How do you grip a protein surface where acids and bases sit side by side, with small nonpolar patches scattered between them? A charge placed to attract one residue may repel its neighbour, and any polar group that gets buried must be repaid for the water it loses. That is the problem at this site on a bacterial arsenate reductase (glutaredoxin), and our binder is an antibody Fv.

Here is the target: MSDRIVVWHNPRCSKSRNGIKYLDEKGVEYEIRRYLDEPPTVEELKTVLKKLGMSPRELMRTKEAIYRELGLKEVTEDEKLIEAMAEHPRLIERPIVIRGEKAVVARPENRIDEIL

And here is the starting design: VH: EVQLLESGGGLVQPGGSLRLSCAASGFNIDDYRMSWVRQAPGKGLEWVSSIKIYEGDIYYADSVKGRFTISRDNSKNTLYLQMNSLRAEDTAVYYCARRNEFYRRRSGGDMVWGQGTTVTVSS VL: QAVLTQPASLSASPGASASLTCTLRSGLDVGIIAIYWYQQKPGSPPQYLLRYRSDSSKQQGSGVPSRFSGSKDASANAGILLISGLQSEDEADYYCMIFYGGRMVFGGGTKLTVL

Here is the predicted structure of the unmutated complex.
């Protein structure tokens, strides 16, 4: 993996837009992944979770209706949580900023400094 | 082969209007961030405007804001620059440029520039 | 306060090397910013030379000789275009550019003369 910066972005999310603005204000070059339009695979999610140092549930937006509808609170198997995020990408917290072997969820956006 | 071809330049009086076109071939214009860059005679390069892939995020240089409008027509694979209220300082060669996209849509590649179209604003 | 500053001119001999600098203003960190370099000869559009952010994040333009390379001088907060083995055809204007604040920002350009 090159040293390029990739952002998993939802343009309808203010926090995701703030991450983009933060990178722009720093003059940082990045590429956009519209993960809602082009969902990550299970393998991509496993890779990102490793870079983030996060469990699957820590990356999930647990207040989404689909989280409750699928009964995900009761699921204990990490693989099933990852499969749920791949099938329903709006479960994925955003923005995710990825550089090489590192990643952060940019909430707040200055967490991007941790991987620059 | 990736190409950008600008057209629509010409001689216009101050206060006039002109629409520049940039016809793209070899790629889909809606997959890339597109820009207009200009160069006044004997001067350096000056960024004018950009349009991003999604949401139509649009940026303008302060010197043209409110007078110029960038747009694109994906069915014609063409970028446009509508220039209103033209001033003598808008006299320049106008270039269309495509930014590289490295993730998912394309492997990395050169910044692509057109050959330019000349706009002259004089009385 | 110009965002990018380039010297107006530079002279170097055939066969020598030239280092063209592109200095970022205070508040920008060259260490995290990709620097784009362009060559322009009279009457022609600019030609992309290369992009450099780091040794692991760089790109040579198509057909651009390897004697053109990018680097950085962190202490000067500057990007550098190195041209080795200078040839008379390298005489041109050279511009640096960065993406900043959603914009493309160009330096003022350096006229390289090969004597």
């Amino acid at each position: 993996m090159s040293d390029r910066i990739v952002v998993w972005h939802n343009p309808r999310c203010s926090k995701s837009r703030n991450g983009i603005k933060y990178l722009d204000e720093k003059g940082v070059e990045y590429e956009i992944r519209r993960y809602l339009d082009e969902p990550p695979t299970v393998e991509e999610l496993k890779t990102v979770l490793k870079k983030l140092g996060m469990s699957p549930r820590e990356l999930m937006r647990t207040k989404e209706a689909i989280y409750r509808e699928l009964g995900l609170k009761e699921v204990t198997e990490d693989e099933k949580l990852i499969e749920a995020m791949a099938e329903h990408p709006r479960l994925i917290e955003r923005p995710i900023v990825i550089r090489g072997e590192k990643a952060v969820v940019a909430r707040p956006e200055n967490r991007i400094d941790e991987i620059l | 082969e990736v190409q950008l071809l600008e057209s629509g330049g010409g001689l216009v009086q101050p206060g006039g209007s002109l629409r520049l076109s940039c016809a793209a071939s070899g790629f889909n214009i809606d997959d890339y961030r597109m820009s207009w860059v200009r160069q006044a005679p004997g001067k350096g390069l000056e960024w004018v405007s950009s349009i991003k892939i999604y949401e139509g995020d649009i940026y303008y240089a302060d010197s043209v804001k409110g007078r110029f409008t960038i747009s694109r027509d994906n069915s014609k694979n063409t970028l446009y620059l509508q220039m209103n209220s033209l001033r003598a300082e808008d006299t320049a060669v106008y270039y269309c440029a495509r930014r590289n996209e490295f993730y998912r849509r394309r492997s990395g590649g050169d910044m692509v520039w057109g050959q330019g179209t000349t706009v002259t604003v004089s009385s | 306060q110009a965002v990018l500053t380039q010297p107006a001119s530079l002279s170097a001999s055939p066969g020598a090397s030239a280092s063209l600098t592109c200095t970022l203003r205070s508040g920008l960190d060259v260490g995290i910013i990709a620097i784009y370099w362009y060559q322009q000869k009279p009457g022609s559009p600019p030609q992309y030379l290369l992009r450099y952010r780091s040794d692991s994040s760089k790109q040579q333009g198509s057909g651009v000789p390897s004697r053109f390379s990018g680097s950085k001088d962190a202490s000067a907060n500057a990007g550098i275009l190195l041209i080795s083995g200078l040839q008379s055809e390298d005489e041109a204007d050279y511009y640096c550019m960065i993406f900043y604040g959603g914009r493309m920002v160009f330096g003022g350009g350096t006229k390289l003369t090969v004597l």

Every structure and every change in binding that follows is computed rather than measured. Antibody residues carry H: or L: for the heavy or light chain, target residues have no prefix, and numbering is sequential along each chain.

At the start, H:R99, L:R51 and L:Y36 converge on the acidic E29, while H:K52 pairs with D24. The third heavy-chain loop lies against the strand around E31, and L:I32 rests on K26, V28 and L116. We compare each variant with the baseline, meaning the best design so far.

The combination of H:E55L, L:S57D and L:Y100L is likely a large improvement. In the second light-chain loop, a serine lying against D3 becomes an aspartate that forms a salt bridge with R4. L:L100 only grazes the stretch from D24 to G27, where tyrosine leaned on E25, and H:L55 loses a faint contact with P11. The new ion pair is a tempting explanation, but we cannot separate the three mutations. All of them enter the baseline.

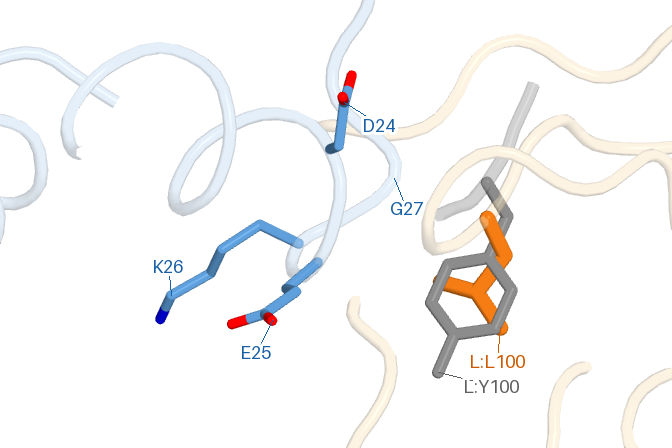
L:Y100L is shown beside D24, E25, K26 and G27, with the old side chain gray, the new one orange and target residues blue. Here and below, any dashes link polar atoms that lie close in one sampled model; the discussion ignores those that don't recur across predictions.

For L:F99Y, the prediction amounts to a neutral change. Either ring, in the third light-chain loop, merely brushes G27 and E29, and the added hydroxyl finds no steady partner. We keep phenylalanine.

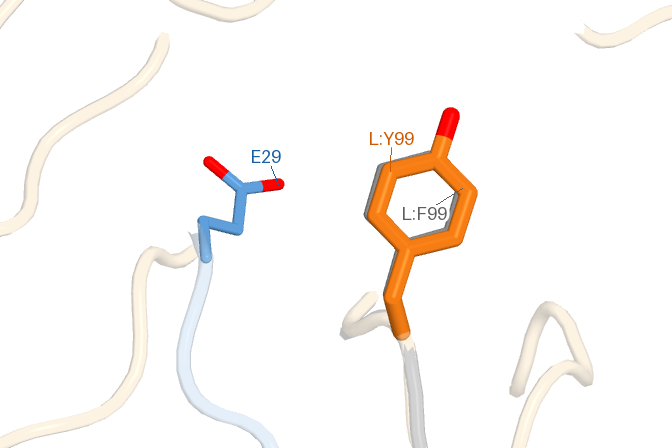
L:F99Y is shown with E29.

The model's output for L:R53A is improved binding. This second-loop arginine has a salt bridge to D3 and a hydrogen bond to its backbone, and alanine gives up both. But the arginine also sits near the target's positive R99, so removing it may relieve repulsion. Elsewhere, H:R33 gains bonds to D24 and Y30, and H:F102 reaches E29. Alanine is carried forward.

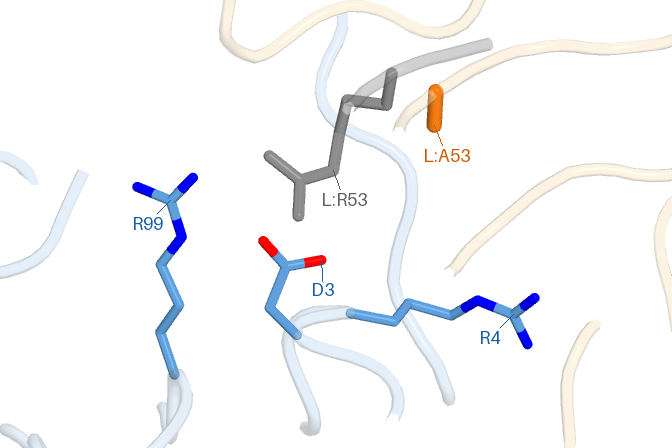
L:R53A is shown with the target's D3, R4 and R99.

Following L:G101S, predicted binding is reduced. The main-chain hydrogen bond from this third-loop position to D24 survives, so the contacts do not explain the loss. Perhaps the loop prefers a shape that glycine adopts more easily. Glycine stays.

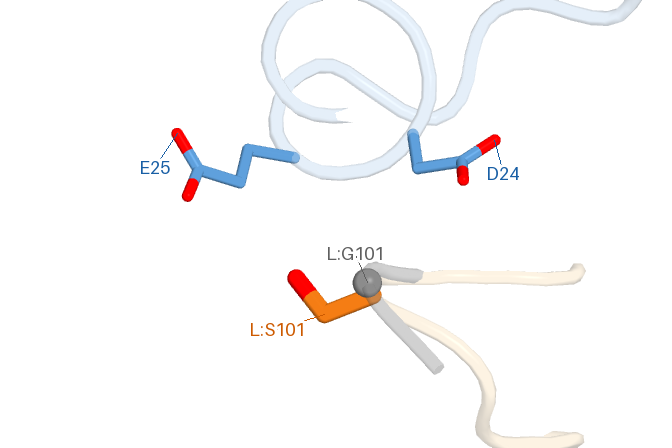
L:G101S is shown beside D24 and E25.

Note that H:R104L with L:D57Y is expected to weaken the complex greatly. H:R104, although near the positive R33, forms salt bridges with E38 and E44, whereas leucine holds on to nothing. L:Y57 trades the salt bridge to R4 for packing against R4, E29 and E31. Both chains thus lose ion pairs, and this variant alone cannot divide the blame. Neither mutation is kept.

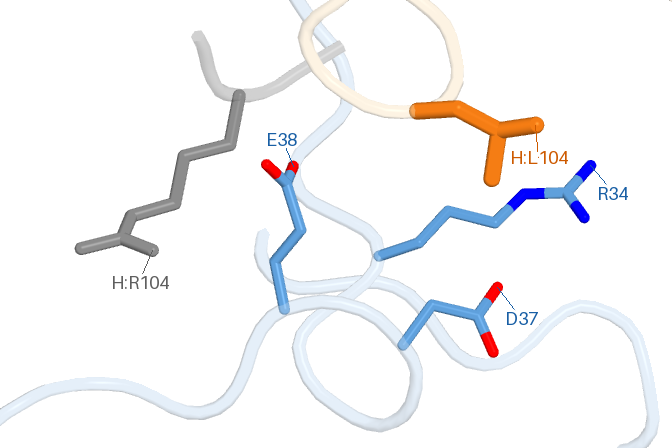
H:R104L is shown with R34, D37 and E38, the old binder laid onto the new pose.

Together, H:F102K, L:I32Y and L:G101K are likely a major setback. H:F102 lies across R4 and E29 through E31, its backbone bonded to I32, and lysine keeps none of this. The binder shifts, and both H:R33 and H:K52 lose their salt bridges to D24. The two light-chain positions retain their contacts, which casts suspicion on the lost ring, though either could contribute. The baseline stands.

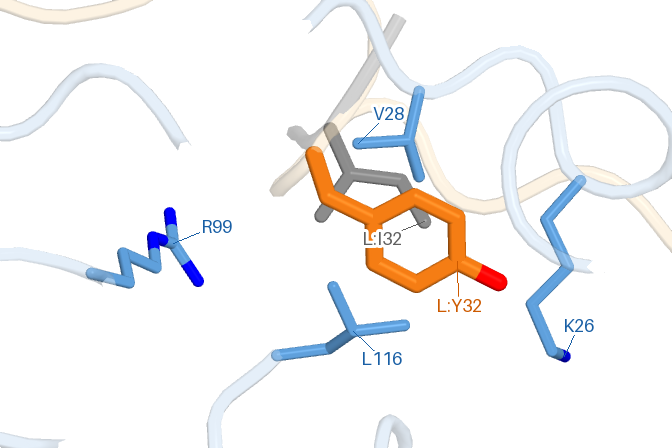
L:I32Y is shown with the target's K26, V28, R99 and L116.

The summary for L:I32M alone is a large predicted setback. Isoleucine, in the first light-chain loop, nestles against V28 and L116; with methionine, the model cannot place the binder reliably. Both residues are hydrophobic, so I infer that shape matters here, with a compact, branched side chain fitting better than a long, flexible one. We keep isoleucine.

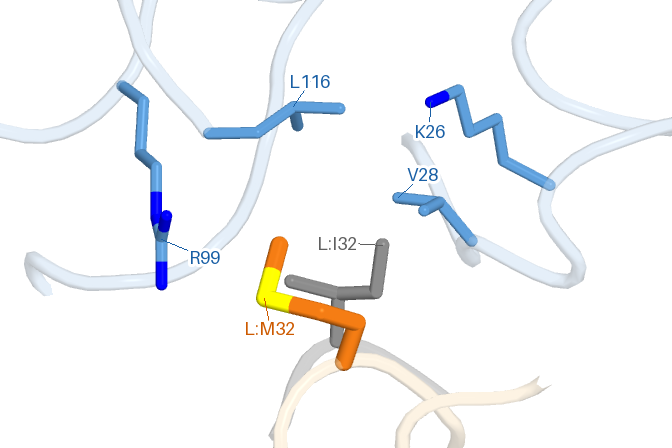
L:I32M is shown with the target's K26, V28, R99 and L116.

For H:L55Q with L:D57T, the model returns impaired binding. In this baseline H:L55 rests against R17, a contact that the more polar glutamine drops. Threonine loses the salt bridge to R4 and only skims D3. Either loss could matter, and we take neither mutation.

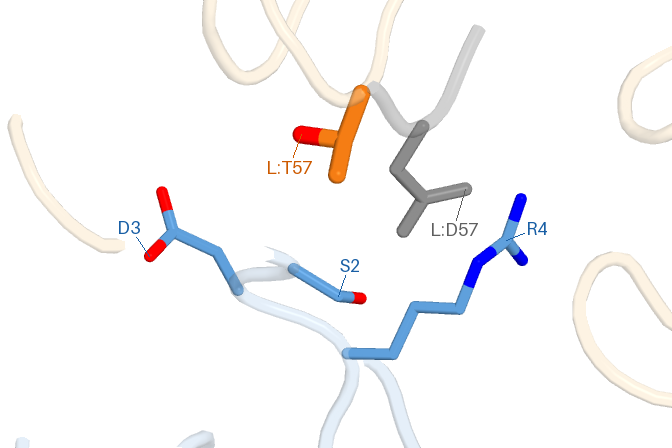
L:D57T is shown beside S2, D3 and R4.

After H:R99K, computed binding is enhanced. Lysine, at the start of the third heavy-chain loop, preserves the salt bridge to E29, although it lies near the positive R4. Its neighbours gain hydrogen bonds, H:N100 to E31 and H:E101 to the backbone of I32, while H:R33 lets go of D24 and Y30. The smaller charged group may allow the loop to settle along the strand. Lysine joins the baseline.

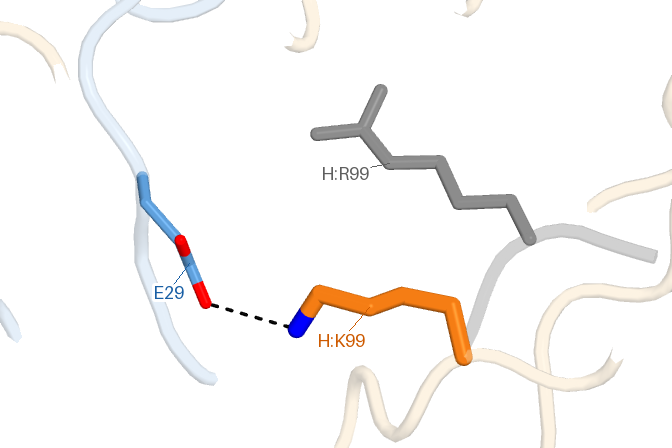
H:R99K is shown with E29.

Note that H:K52R with L:S56K is expected to strengthen the complex. In the second heavy-chain loop, arginine keeps the lysine's salt bridge to D24 and hydrogen bond to Y30. L:K56 exchanges a hydrogen bond to D3 for glancing contact with M1, S2 and D3. Arginine's broad guanidinium may span its partners better, or the added positive charge may suit D3, but the contacts do not settle it. Both are carried forward.

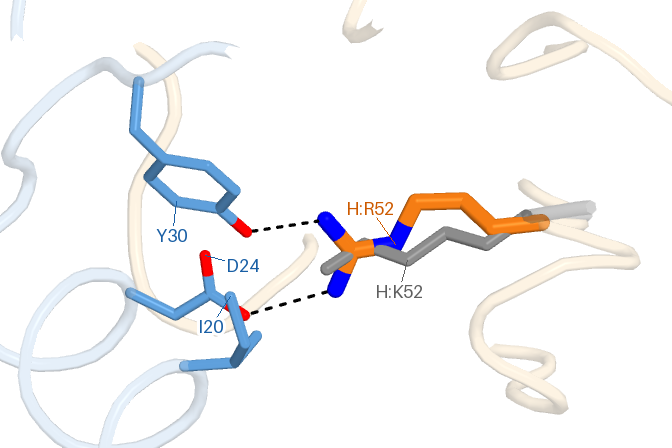
H:K52R is shown with I20, D24 and Y30.

H:Y103P is likely a severe setback. The tyrosine packs against V6 and R33 and makes a main-chain hydrogen bond with I32, while proline has only a passing contact with E31. Proline has no amide hydrogen and restricts the backbone, which plausibly makes it a poor partner for a strand. Tyrosine remains.

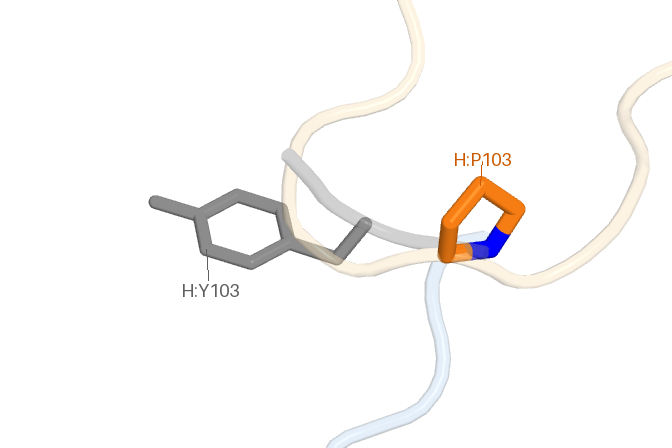
H:Y103P is shown with the old binder laid onto the new pose and no target residue near enough to draw.

For H:F102D, H:Y103Q and L:I32D, the prediction sums up as a large setback. In the baseline, the two rings cover V6 and I32 through R34, and L:I32 covers K26, V28 and L116. The variant yields no dependable bound structure, so we have no new contacts to read. Making both packing regions polar probably costs too much, and the baseline holds.

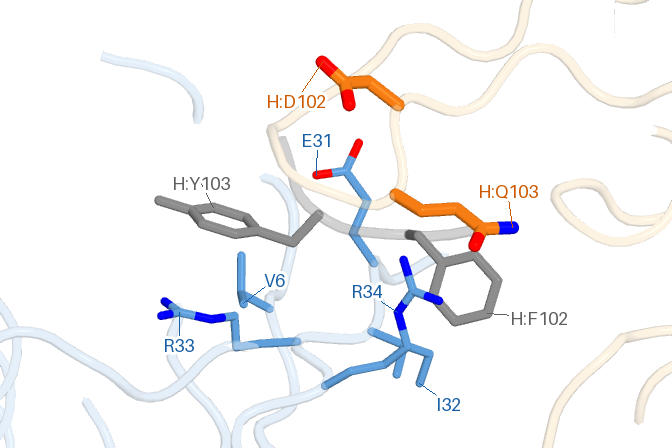
H:Y103Q and H:F102D are shown with V6, E31, I32, R33 and R34, the variant laid onto the earlier design's pose.

The model's output for H:F102L with L:D57N is essentially unaltered binding. Leucine lies against I32 and R34 just as phenylalanine does, suggesting that nonpolar bulk can serve without a ring. Asparagine still touches R4, giving up the salt bridge but also the repulsion from D3. Meanwhile H:R104 regains a salt bridge to E38, so gains and losses may cancel. We leave the baseline alone.

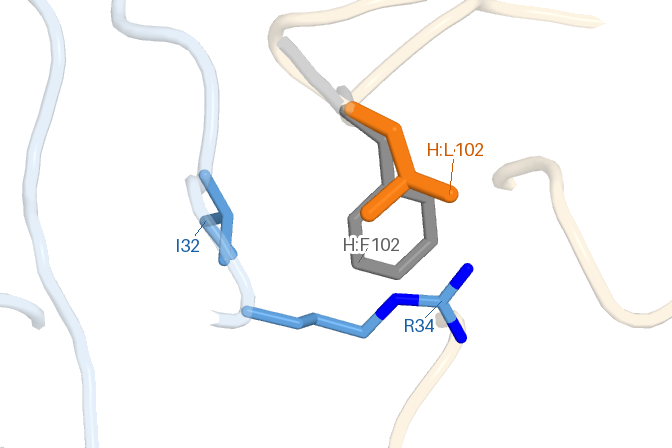
H:F102L is shown with the target's I32 and R34.

Following H:Y103D, modelled binding is reduced. Aspartate loses the packing against V6 and R33 and the main-chain bond, and scarcely reaches I32. You might expect it to pair with R33, but no such salt bridge appears. The tyrosine's packing may be what holds this backbone in place, so it stays.

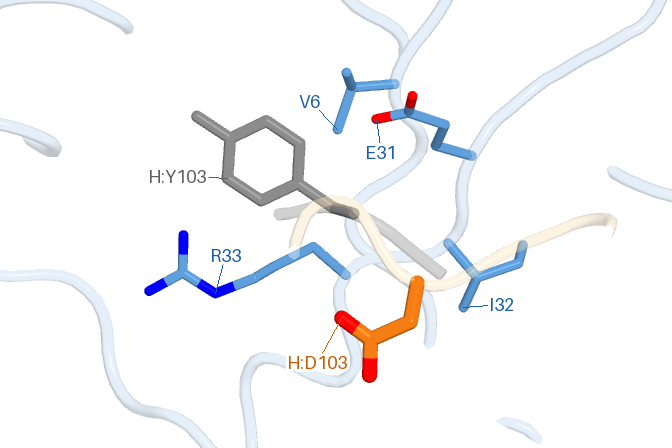
H:Y103D is shown with V6, E31, I32 and R33.

Note that L:D57W is expected to leave the complex about as stable as before. Tryptophan spreads over D3, R4, I5, E29 and E31, but the salt bridge to R4 goes, and H:Y54 loses contact with P11 and R34. That ion pair therefore looks replaceable, which points toward H:R104L as the likelier culprit in its earlier pairing with L:D57Y. We retain aspartate.

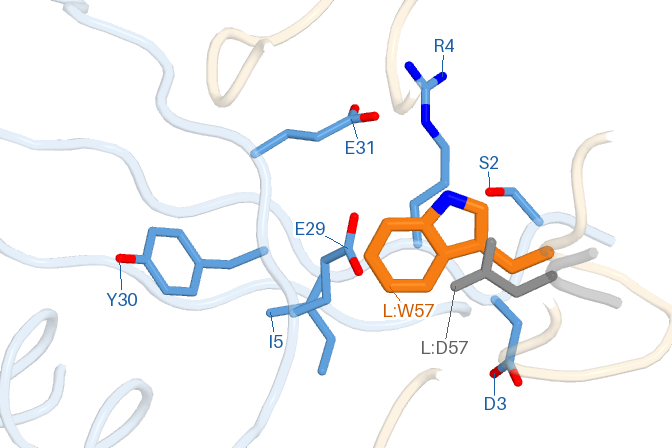
L:D57W is shown with S2 through I5 and E29 through E31.

H:K99M with H:Y103W is likely a setback. Methionine is similar to lysine in length but uncharged, and the salt bridge to E29 disappears. Tryptophan, though aromatic, reproduces neither the tyrosine's packing nor its main-chain bond, and H:E101 also loses its bond to I32. Either mutation could be responsible, and neither is kept.

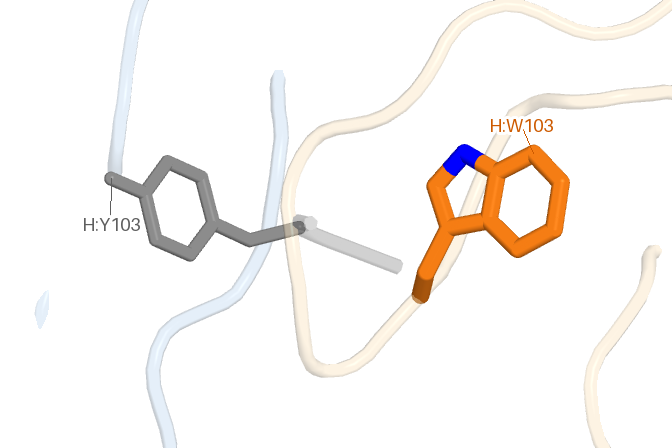
H:Y103W is shown with the old binder laid onto the new pose and no target residue near enough to draw.

The best design overall carries H:K52R, H:E55L, H:R99K, L:R53A, L:S56K, L:S57D and L:Y100L. It is predicted to bind far better than the start, with a confidently modelled interface.

Here is its sequence: VH: EVQLLESGGGLVQPGGSLRLSCAASGFNIDDYRMSWVRQAPGKGLEWVSSIRIYLGDIYYADSVKGRFTISRDNSKNTLYLQMNSLRAEDTAVYYCARKNEFYRRRSGGDMVWGQGTTVTVSS VL: QAVLTQPASLSASPGASASLTCTLRSGLDVGIIAIYWYQQKPGSPPQYLLRYASDKDKQQGSGVPSRFSGSKDASANAGILLISGLQSEDEADYYCMIFLGGRMVFGGGTKLTVL

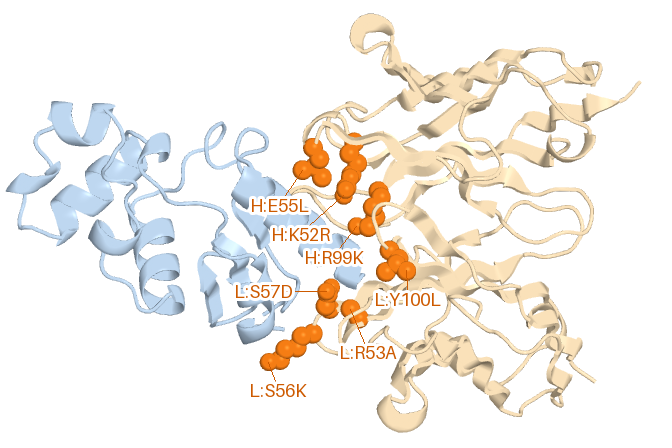
The whole final complex is shown with the target pale blue, the binder pale orange and the side chains that differ from the start as orange spheres.

So what does this target want? The predictions favor positive charges aimed at its acids: lysine at H:99, working with L:R51 and L:Y36 around E29, and a basic residue at H:52, arginine in the best design, for D24 and Y30. Arginine at H:104 is probably worth keeping too. Along the strand, they favor main-chain hydrogen bonds to I32, supported by tyrosine at H:103 and a nonpolar residue such as phenylalanine or leucine at H:102. On the light chain, they favor isoleucine at L:32 against V28 and L116, and glycine at L:101 beside D24.

There is more freedom at L:57, where extra contact brings no predicted gain, and either phenylalanine or tyrosine serves at L:99. The predictions argue against replacing H:Y103, putting charges on the packing positions, and assuming that any hydrophobic residue will do at L:32. They also prefer alanine to arginine at L:53, near the target's R99, a reminder to judge a salt bridge together with the charges around it.